Student: Which surface does this nanobody cover on its target, a fungal Arf GTPase activating protein?

Target: MSNKELTKQEITDVFKKLKAARRENKACFDCGAKNPTWSSVTFGVYLCLDCSAVHRNMGVHITFESNRSVVLDSWTVDQLRIMKVSGNANAAEWFRAHGTGNYKDAKAKYTSSAGVKYRVRIKRLCVGVS

Starting nanobody: QVQLQESGGGLVQPGGSLRLSCAASGFTFSSFAMRWYRQAPGEEREFVAFIHSSGRLINYADSVKGRFTISRDNGKNTLYLQMNSLKPEDTAVYFCVAVFGIGDESWGQGTQVTVSS

Here is the predicted structure of the unmutated complex.
């Protein structure tokens, strides 16, 4: 099953379940705007269109290359596993516990030690899922 | 250190107008969304308005739509709230809030607005 190609309906159903299970996934991770339709697969978080564009403009870091539309893009099983093990609530808790909380700008937060360690952590958690 | 300083509050008659300002420092203002909240005596804090870092996405509480206008000047690191057609129920302490992410916010000390005849 590691290489199963998911249908668009299956992808839609996965995100419907993920957002129903955790209310934090119904708001943009960066700005709190309701009903985000984008994401950063690098950190496993949901973003509004405008914040996904900000991530895209942060430079060569992996975050801009991992921006995906929940509605329009195809998804691999590994990417969906990232979204399952992370999510807005887990990412927020991680940055609260391991970050400084006083970042000068958005890029500084996501390239910080806490940000780098979180990317490694959620990849490790994916090995433990199914 | 993040600092948010509200000003422009005061006493005004019903139907009057006030413009609140919030001077921001200690972070890259243009990178983050901003909000106004308010709190009347004995009440919980209430959302008033939101503006994205781009200035393009703006939301208001239903109770203030059409009367209040949020704006920002990223060159001056300042957030604004233009409050028109003020009513006694708008009486509250108004707070400037910087949003760094879900569960990661900084709050100003607030400025008092009193609408009374």
């Amino acid at each position: 099953m590691s290489n199963k190609e998911l249908t668009k309906q299956e992808i839609t159903d996965v995100f419907k379940k993920l957002k129903a299970a955790r209310r934090e996934n119904k708001a943009c991770f960066d700005c709190g705007a309701k009903n985000p339709t984008w994401s950063s697969v690098t950190f496993g978080v949901y973003l509004c269109l405008d914040c996904s564009a900000v991530h895209r403009n942060m430079g060569v870091h992996i975050t801009f290359e991992s921006n995906r539309s929940v509605v329009l893009d195809s998804w691999t099983v590994d990417q969906l596993r990232i979204m399952k093990v992370s999510g807005n609530a887990n990412a927020a808790e991680w940055f609260r516990a391991h970050g400084t909380g006083n970042y000068k700008d958005a890029k500084a937060k996501y390239t910080s030690s806490a940000g780098v360690k979180y990317r490694v952590r959620i990849k490790r958690l994916c090995v433990g899922v199914s | 250190q993040v600092q948010l300083q509200e000003s422009g509050g005061g006493l005004v008659q019903p139907g009057g107008s006030l413009r609140l300002s919030c001077a921001a420092s200690g972070f890259t203002f243009s990178s983050f969304a901003m909000r106004w909240y308010r709190q009347a005596p004995g009440e919980e804090r209430e959302f008033v308005a939101f503006i994205h870092s781009s200035g393009r996405l703006i939301n208001y509480a239903d109770s203030v739509k059409g009367r209040f206008t949020i704006s920002r000047d990223n060159g001056k690191n300042t957030l604004y709230l233009q409050m028109n057609s003020l009513k006694p129920e708008d009486t509250a302490v108004y707070f400037c809030v910087a949003v760094f992410g879900i569960g990661d916010e900084s709050w100003g000390q607030g400025t008092q607005v009193t609408v009374s005849s």

Tutor: It covers the target's cysteine-bearing loop from A27 to A33, plus D50, N88 and a stretch around D105. Numbering is sequential along each chain, rather than following an antibody scheme. All structures and binding effects here are computed, not measured.

Student: What does the binder mutation R56S do, in CDR2?

Tutor: It ties by the score, so the working design stays. R56 forms a salt bridge with target D50, which seems dispensable, though the serine variant cannot be placed reliably.

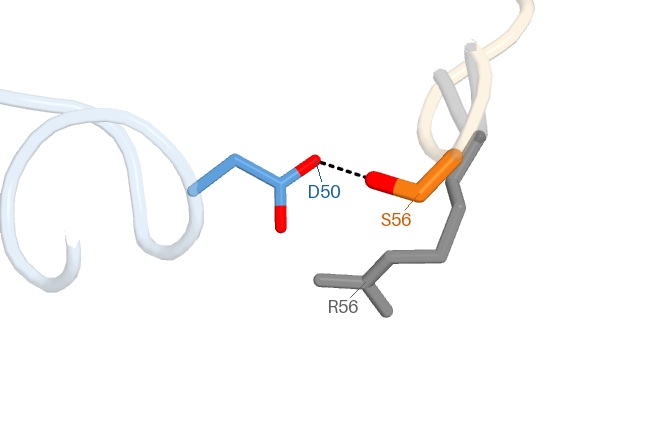
R56S near target D50, with the old side chain gray, the new one orange and target residues blue. Throughout, dashed lines are the polar contacts of just the one model drawn; the discussion ignores those that don't recur across predictions.

Student: What about F32N, I102L and D104G?

Tutor: They underperform in silico. Binder F32 touches target D105, while I102 lies against target A27, C28, F29 and N88, with a backbone hydrogen bond to F29. Binder D104 only grazes the target. Reshaping those contacts may hurt, but the new pose is uncertain.

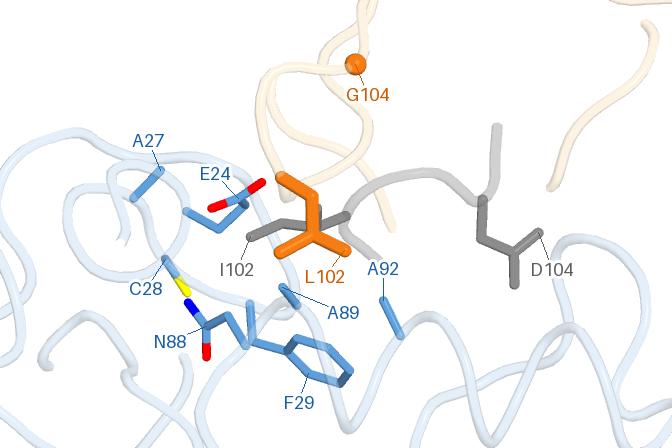
I102L and D104G, with target E24, F29 and N88 among the residues drawn.

Student: And F50Y, R56K and I102N?

Tutor: That variant is inferior by the score and has no dependable pose. Binder F50 rests on target C31 and A33. Adding polar groups there and at 102 may spoil largely nonpolar contacts, while lysine keeps the charge at 56.

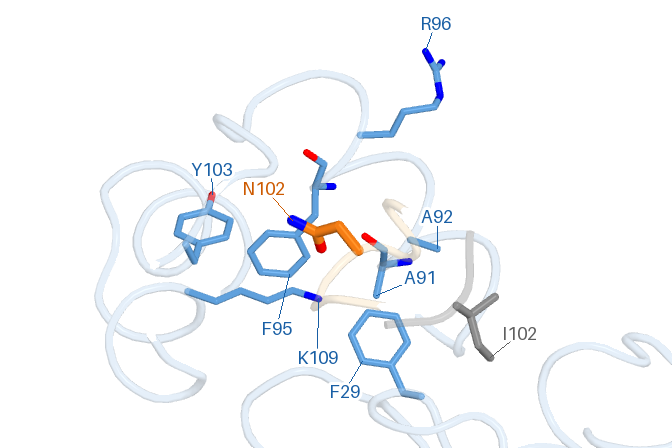
I102N overlaid on the earlier pose, near target F29, A92 and F95.

Student: How do T28D, F50W and R56K fare?

Tutor: A weaker binder is expected, with unclear placement. Binder T28 hydrogen-bonds to the backbone of target K104 and touches D105, which could repel an aspartate. Tryptophan might also crowd target C31.

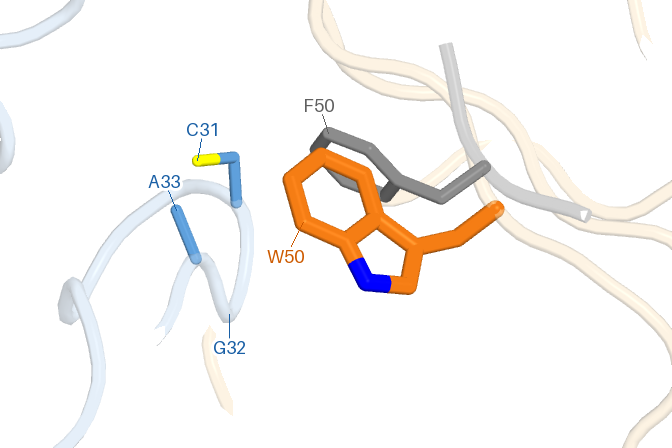
F50W beside target C31, G32 and A33.

Student: What happens with F32N and G101S?

Tutor: The pair underperforms in silico, leaving the pose unsettled. Binder G101 makes a backbone hydrogen bond with target D30, which serine might disturb. Losing the ring at 32, as in the earlier F32N variant, could equally be responsible.

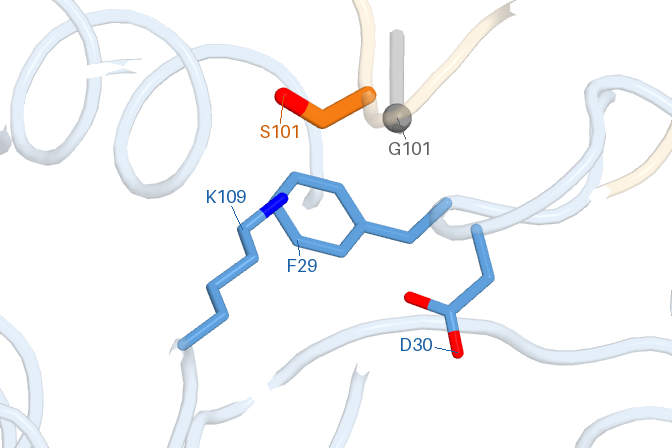
G101S overlaid on the earlier pose, near target F29, D30 and K109.

Student: And G103Y alone, in CDR3?

Tutor: It is superior by the score and becomes the working design. The glycine has no lasting contact, whereas tyrosine lies against target E24 and hydrogen-bonds to it. Reaching that unused carboxylate probably explains the gain.

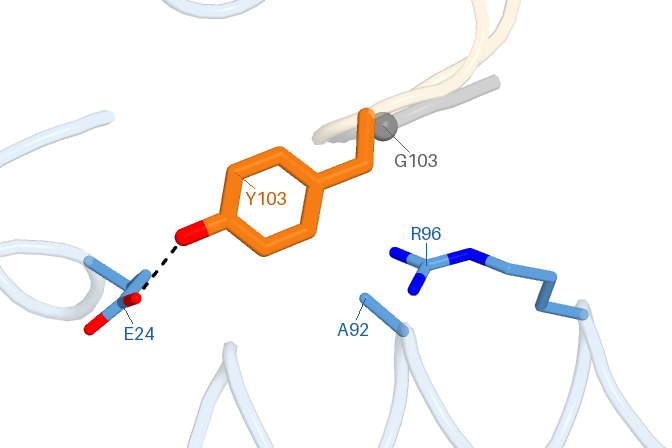
G103Y with target E24, A92 and R96.

Student: What comes of R56E, L57I and G101L?

Tutor: They are expected to give a much weaker binder, and no trustworthy pose emerges. Glutamate at 56 could be repelled by target D50. Binder L57's contact with target C48 may also suffer, and leucine adds bulk where G101 skims target F29 and D30.

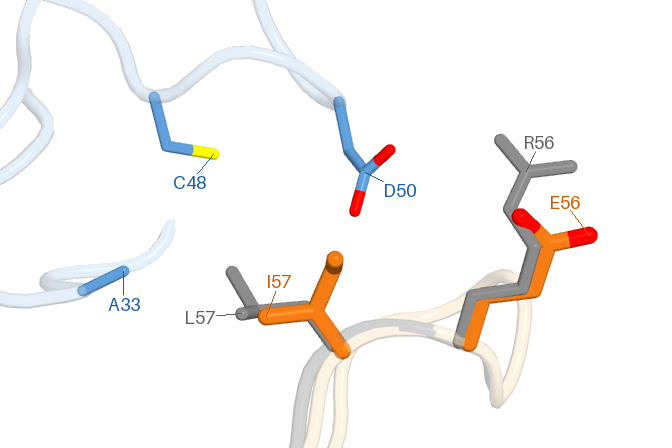
L57I and R56E overlaid on the earlier pose, near target A33, C48 and D50.

Student: How about L57K, V99F and Y103H?

Tutor: This set outperforms in silico and is carried forward. Binder V99 touches only target C31, but phenylalanine spans D30, C31 and G32. K57 trades target C48 for A33, and H103 keeps the hydrogen bond to E24. Wider loop coverage is a plausible cause, though no round isolates it.

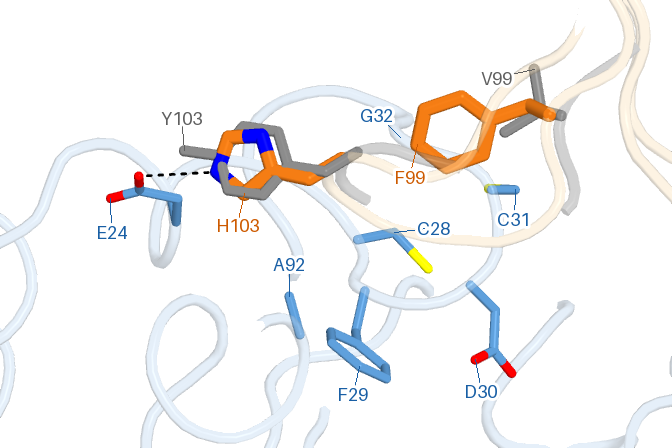
V99F and Y103H, with target E24 and the loop from C28 to G32.

Student: What do G26I and G101R do?

Tutor: The result is far inferior by the score, with no credible pose. Binder G26 has no regular contact, and G101 brushes target F29, D30 and K109. Arginine might be repelled by that lysine, or either glycine may help shape its loop.

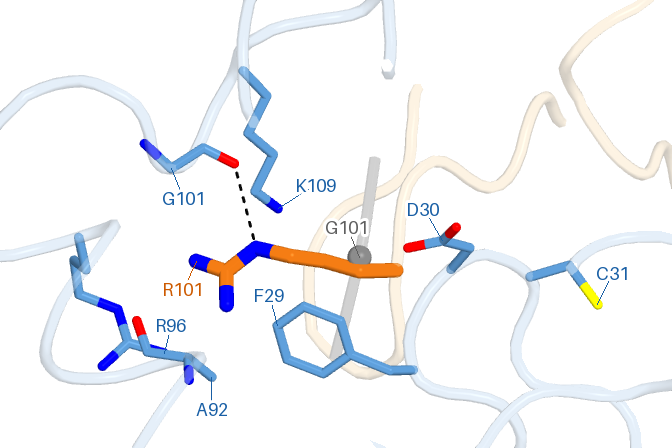
G101R, with target D30, R96 and K109 among the residues drawn.

Student: And S31L with F50Y?

Tutor: They underperform badly in silico, and the placement is doubtful. Leucine would put a greasy group where binder S31 meets the charged target D105. Tyrosine again adds a hydroxyl near target C31 and A33. Either could be costly.

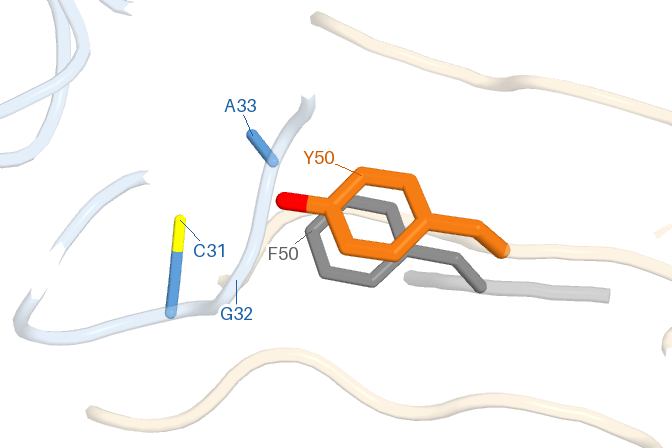
F50Y next to target C31, G32 and A33.

Student: What follows from swapping basic residues, R35K and K57R?

Tutor: Expect a far weaker binder. Binder R35 hydrogen-bonds to the backbone of target C31 and G32, while lysine scarcely reaches G32, perhaps for lack of arginine's forked, multi-donor tip. R57 loosens the contact with target A33. Binder F47 picks up target K34, but I102 loses its backbone bond to F29.

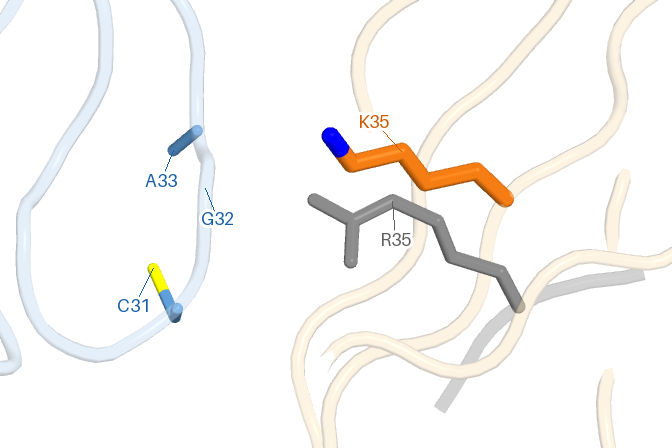
R35K by target C31, G32 and A33.

Student: What about S31L with I102L?

Tutor: The variant is much inferior by the score and cannot be positioned with confidence. Binder I102 sits among target E24, C28, F29 and A92, where leucine's different branching may fit poorly. Both mutations have appeared in earlier setbacks, but never alone.

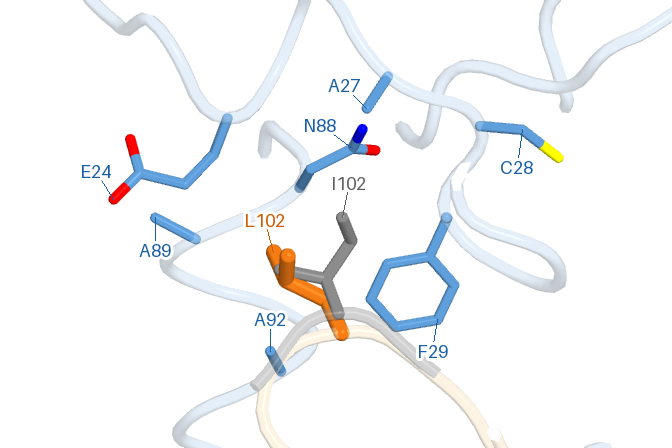
I102L, with target E24, C28, F29 and A92 among its neighbors.

Student: And H52Y, G101M and H103K?

Tutor: They perform about equally to the working design in silico and are not kept. Binder Y52 retains histidine's contacts with target C31, D50 and C51. M101 reaches target F29, A92, F95 and R96, so a large residue can fit there. K103 forms a salt bridge with target E24 and a backbone hydrogen bond to R96. The added contacts don't explain the tie.

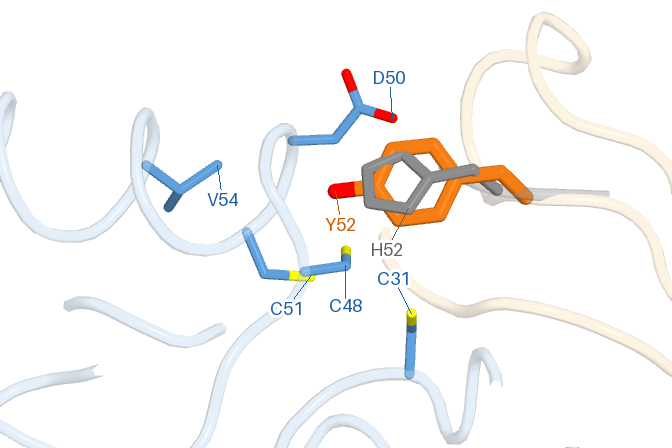
H52Y with target C31, C48, D50, C51 and V54.

Student: How do H52D and G101T turn out?

Tutor: A much weaker binder is expected, its pose unresolved. Aspartate removes the ring at 52 and puts negative charge near target D50. Threonine's branch at 101 could also strain CDR3.

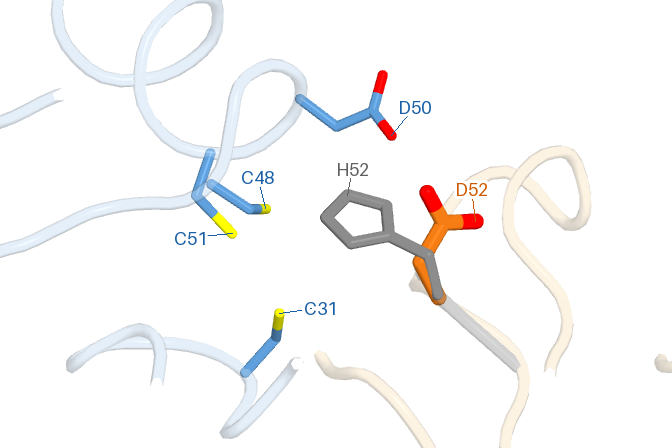
H52D overlaid on the earlier pose, near target C31, C48, D50 and C51.

Student: What do F32Y and I102T give?

Tutor: They are superior by the score and join the working design. Binder residue 32 shifts from target K104 and D105 to target Y103. T102 keeps the backbone bond to F29 and exchanges C28 for N88. Threonine branches like isoleucine, which may preserve the fit better than leucine or asparagine, but the credit could belong to either mutation.

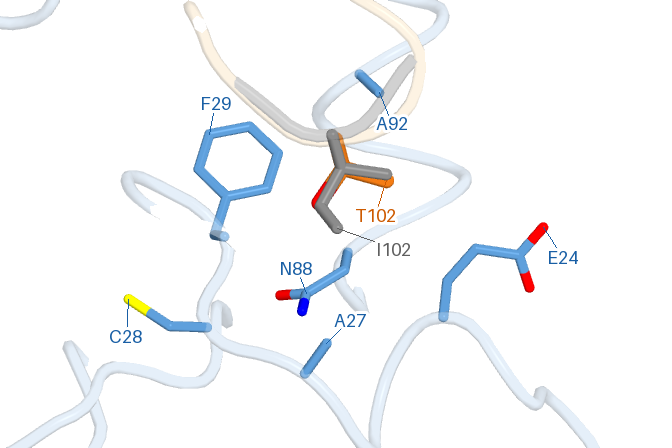
I102T, with target E24, F29, N88 and A92 among the residues drawn.

Student: And R35K, F99L and D104S?

Tutor: They underperform heavily in silico, with no reliable geometry. Binder R35's hydrogen bonds and F99's ring both engage target C31 and G32, while binder D104 hydrogen-bonds to target Y103. Shorter replacements may weaken all these holds.

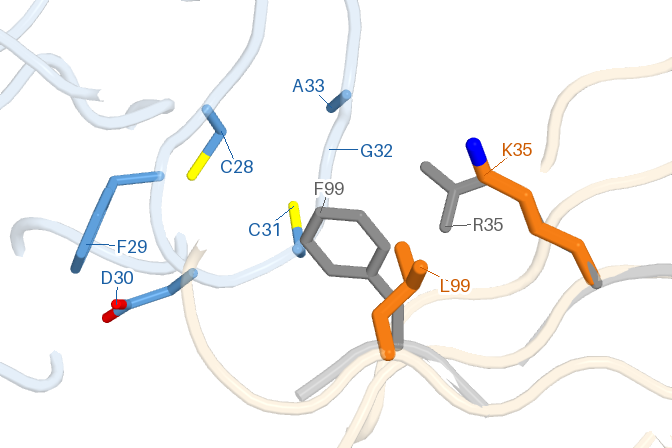
F99L and R35K overlaid on the earlier pose, along target C28 to A33.

Student: What about S53M, R56Y and H103Y?

Tutor: These are expected to make a stronger binder and are kept. Binder S53 has no persistent contact, but methionine settles against target C31 and C51. Position 56 stays out of steady contact with either residue. Binder Y103 keeps the E24 hydrogen bond and extends histidine's contact with target A92 to A89 and E93. Added packing at 53, 103 or both probably helps.

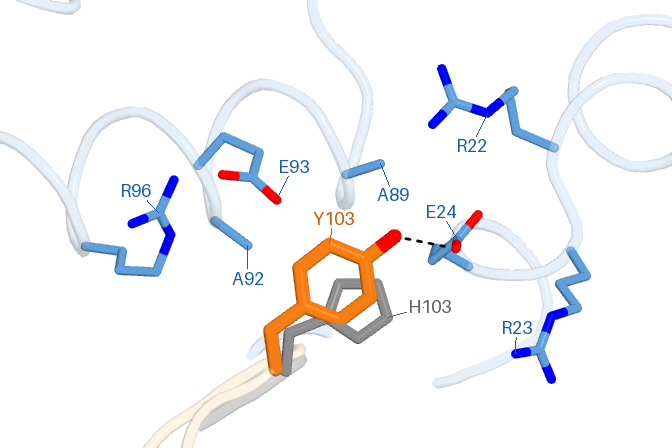
H103Y, with target E24, A89, A92 and E93 among the residues drawn.

Student: Which design comes out best overall?

Tutor: This last one, carrying F32Y, S53M, R56Y, L57K, V99F, I102T and G103Y. It is far superior to the start by the score, and its predicted interface is confident.

Final nanobody: QVQLQESGGGLVQPGGSLRLSCAASGFTFSSYAMRWYRQAPGEEREFVAFIHMSGYKINYADSVKGRFTISRDNGKNTLYLQMNSLKPEDTAVYFCVAFFGTYDESWGQGTQVTVSS

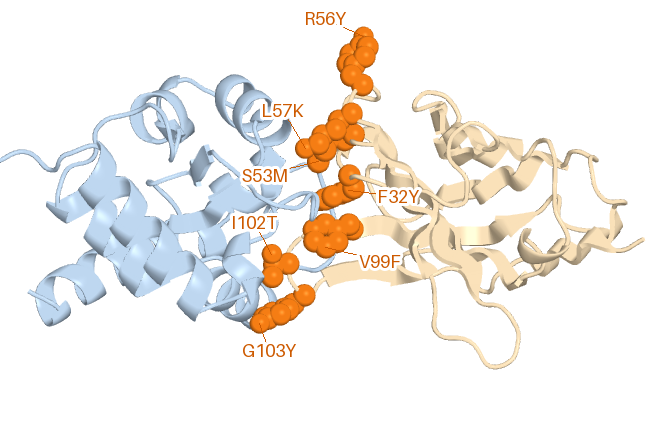
The final complex, with the target pale blue, the binder pale orange and side chains changed from the start as orange spheres.

Student: So what does this target want from a binder?

Tutor: The predictions favor surrounding target C31 with rings at binder 50, 52 and 99, a small alanine at 33 and methionine at 53, while arginine at 35 hydrogen-bonds to the loop's backbone. In CDR3, they favor threonine or isoleucine at 102, bonded through its backbone to target F29, and a hydrogen-bond donor at 103 reaching target E24, with tyrosine also covering the helix around A92. Binder V2, F27, T28 and F100 engage target Y103, and the small, polar S31 meets D105. Position 56 seems not to need its salt bridge.

They disfavor acidic residues near target D50 or D105, lysine at 35, leucine at 31 or 102, asparagine at 32, enlarging F50 and most replacements tried for binder G101. These warnings are tentative, since each comes from mutations made in combination.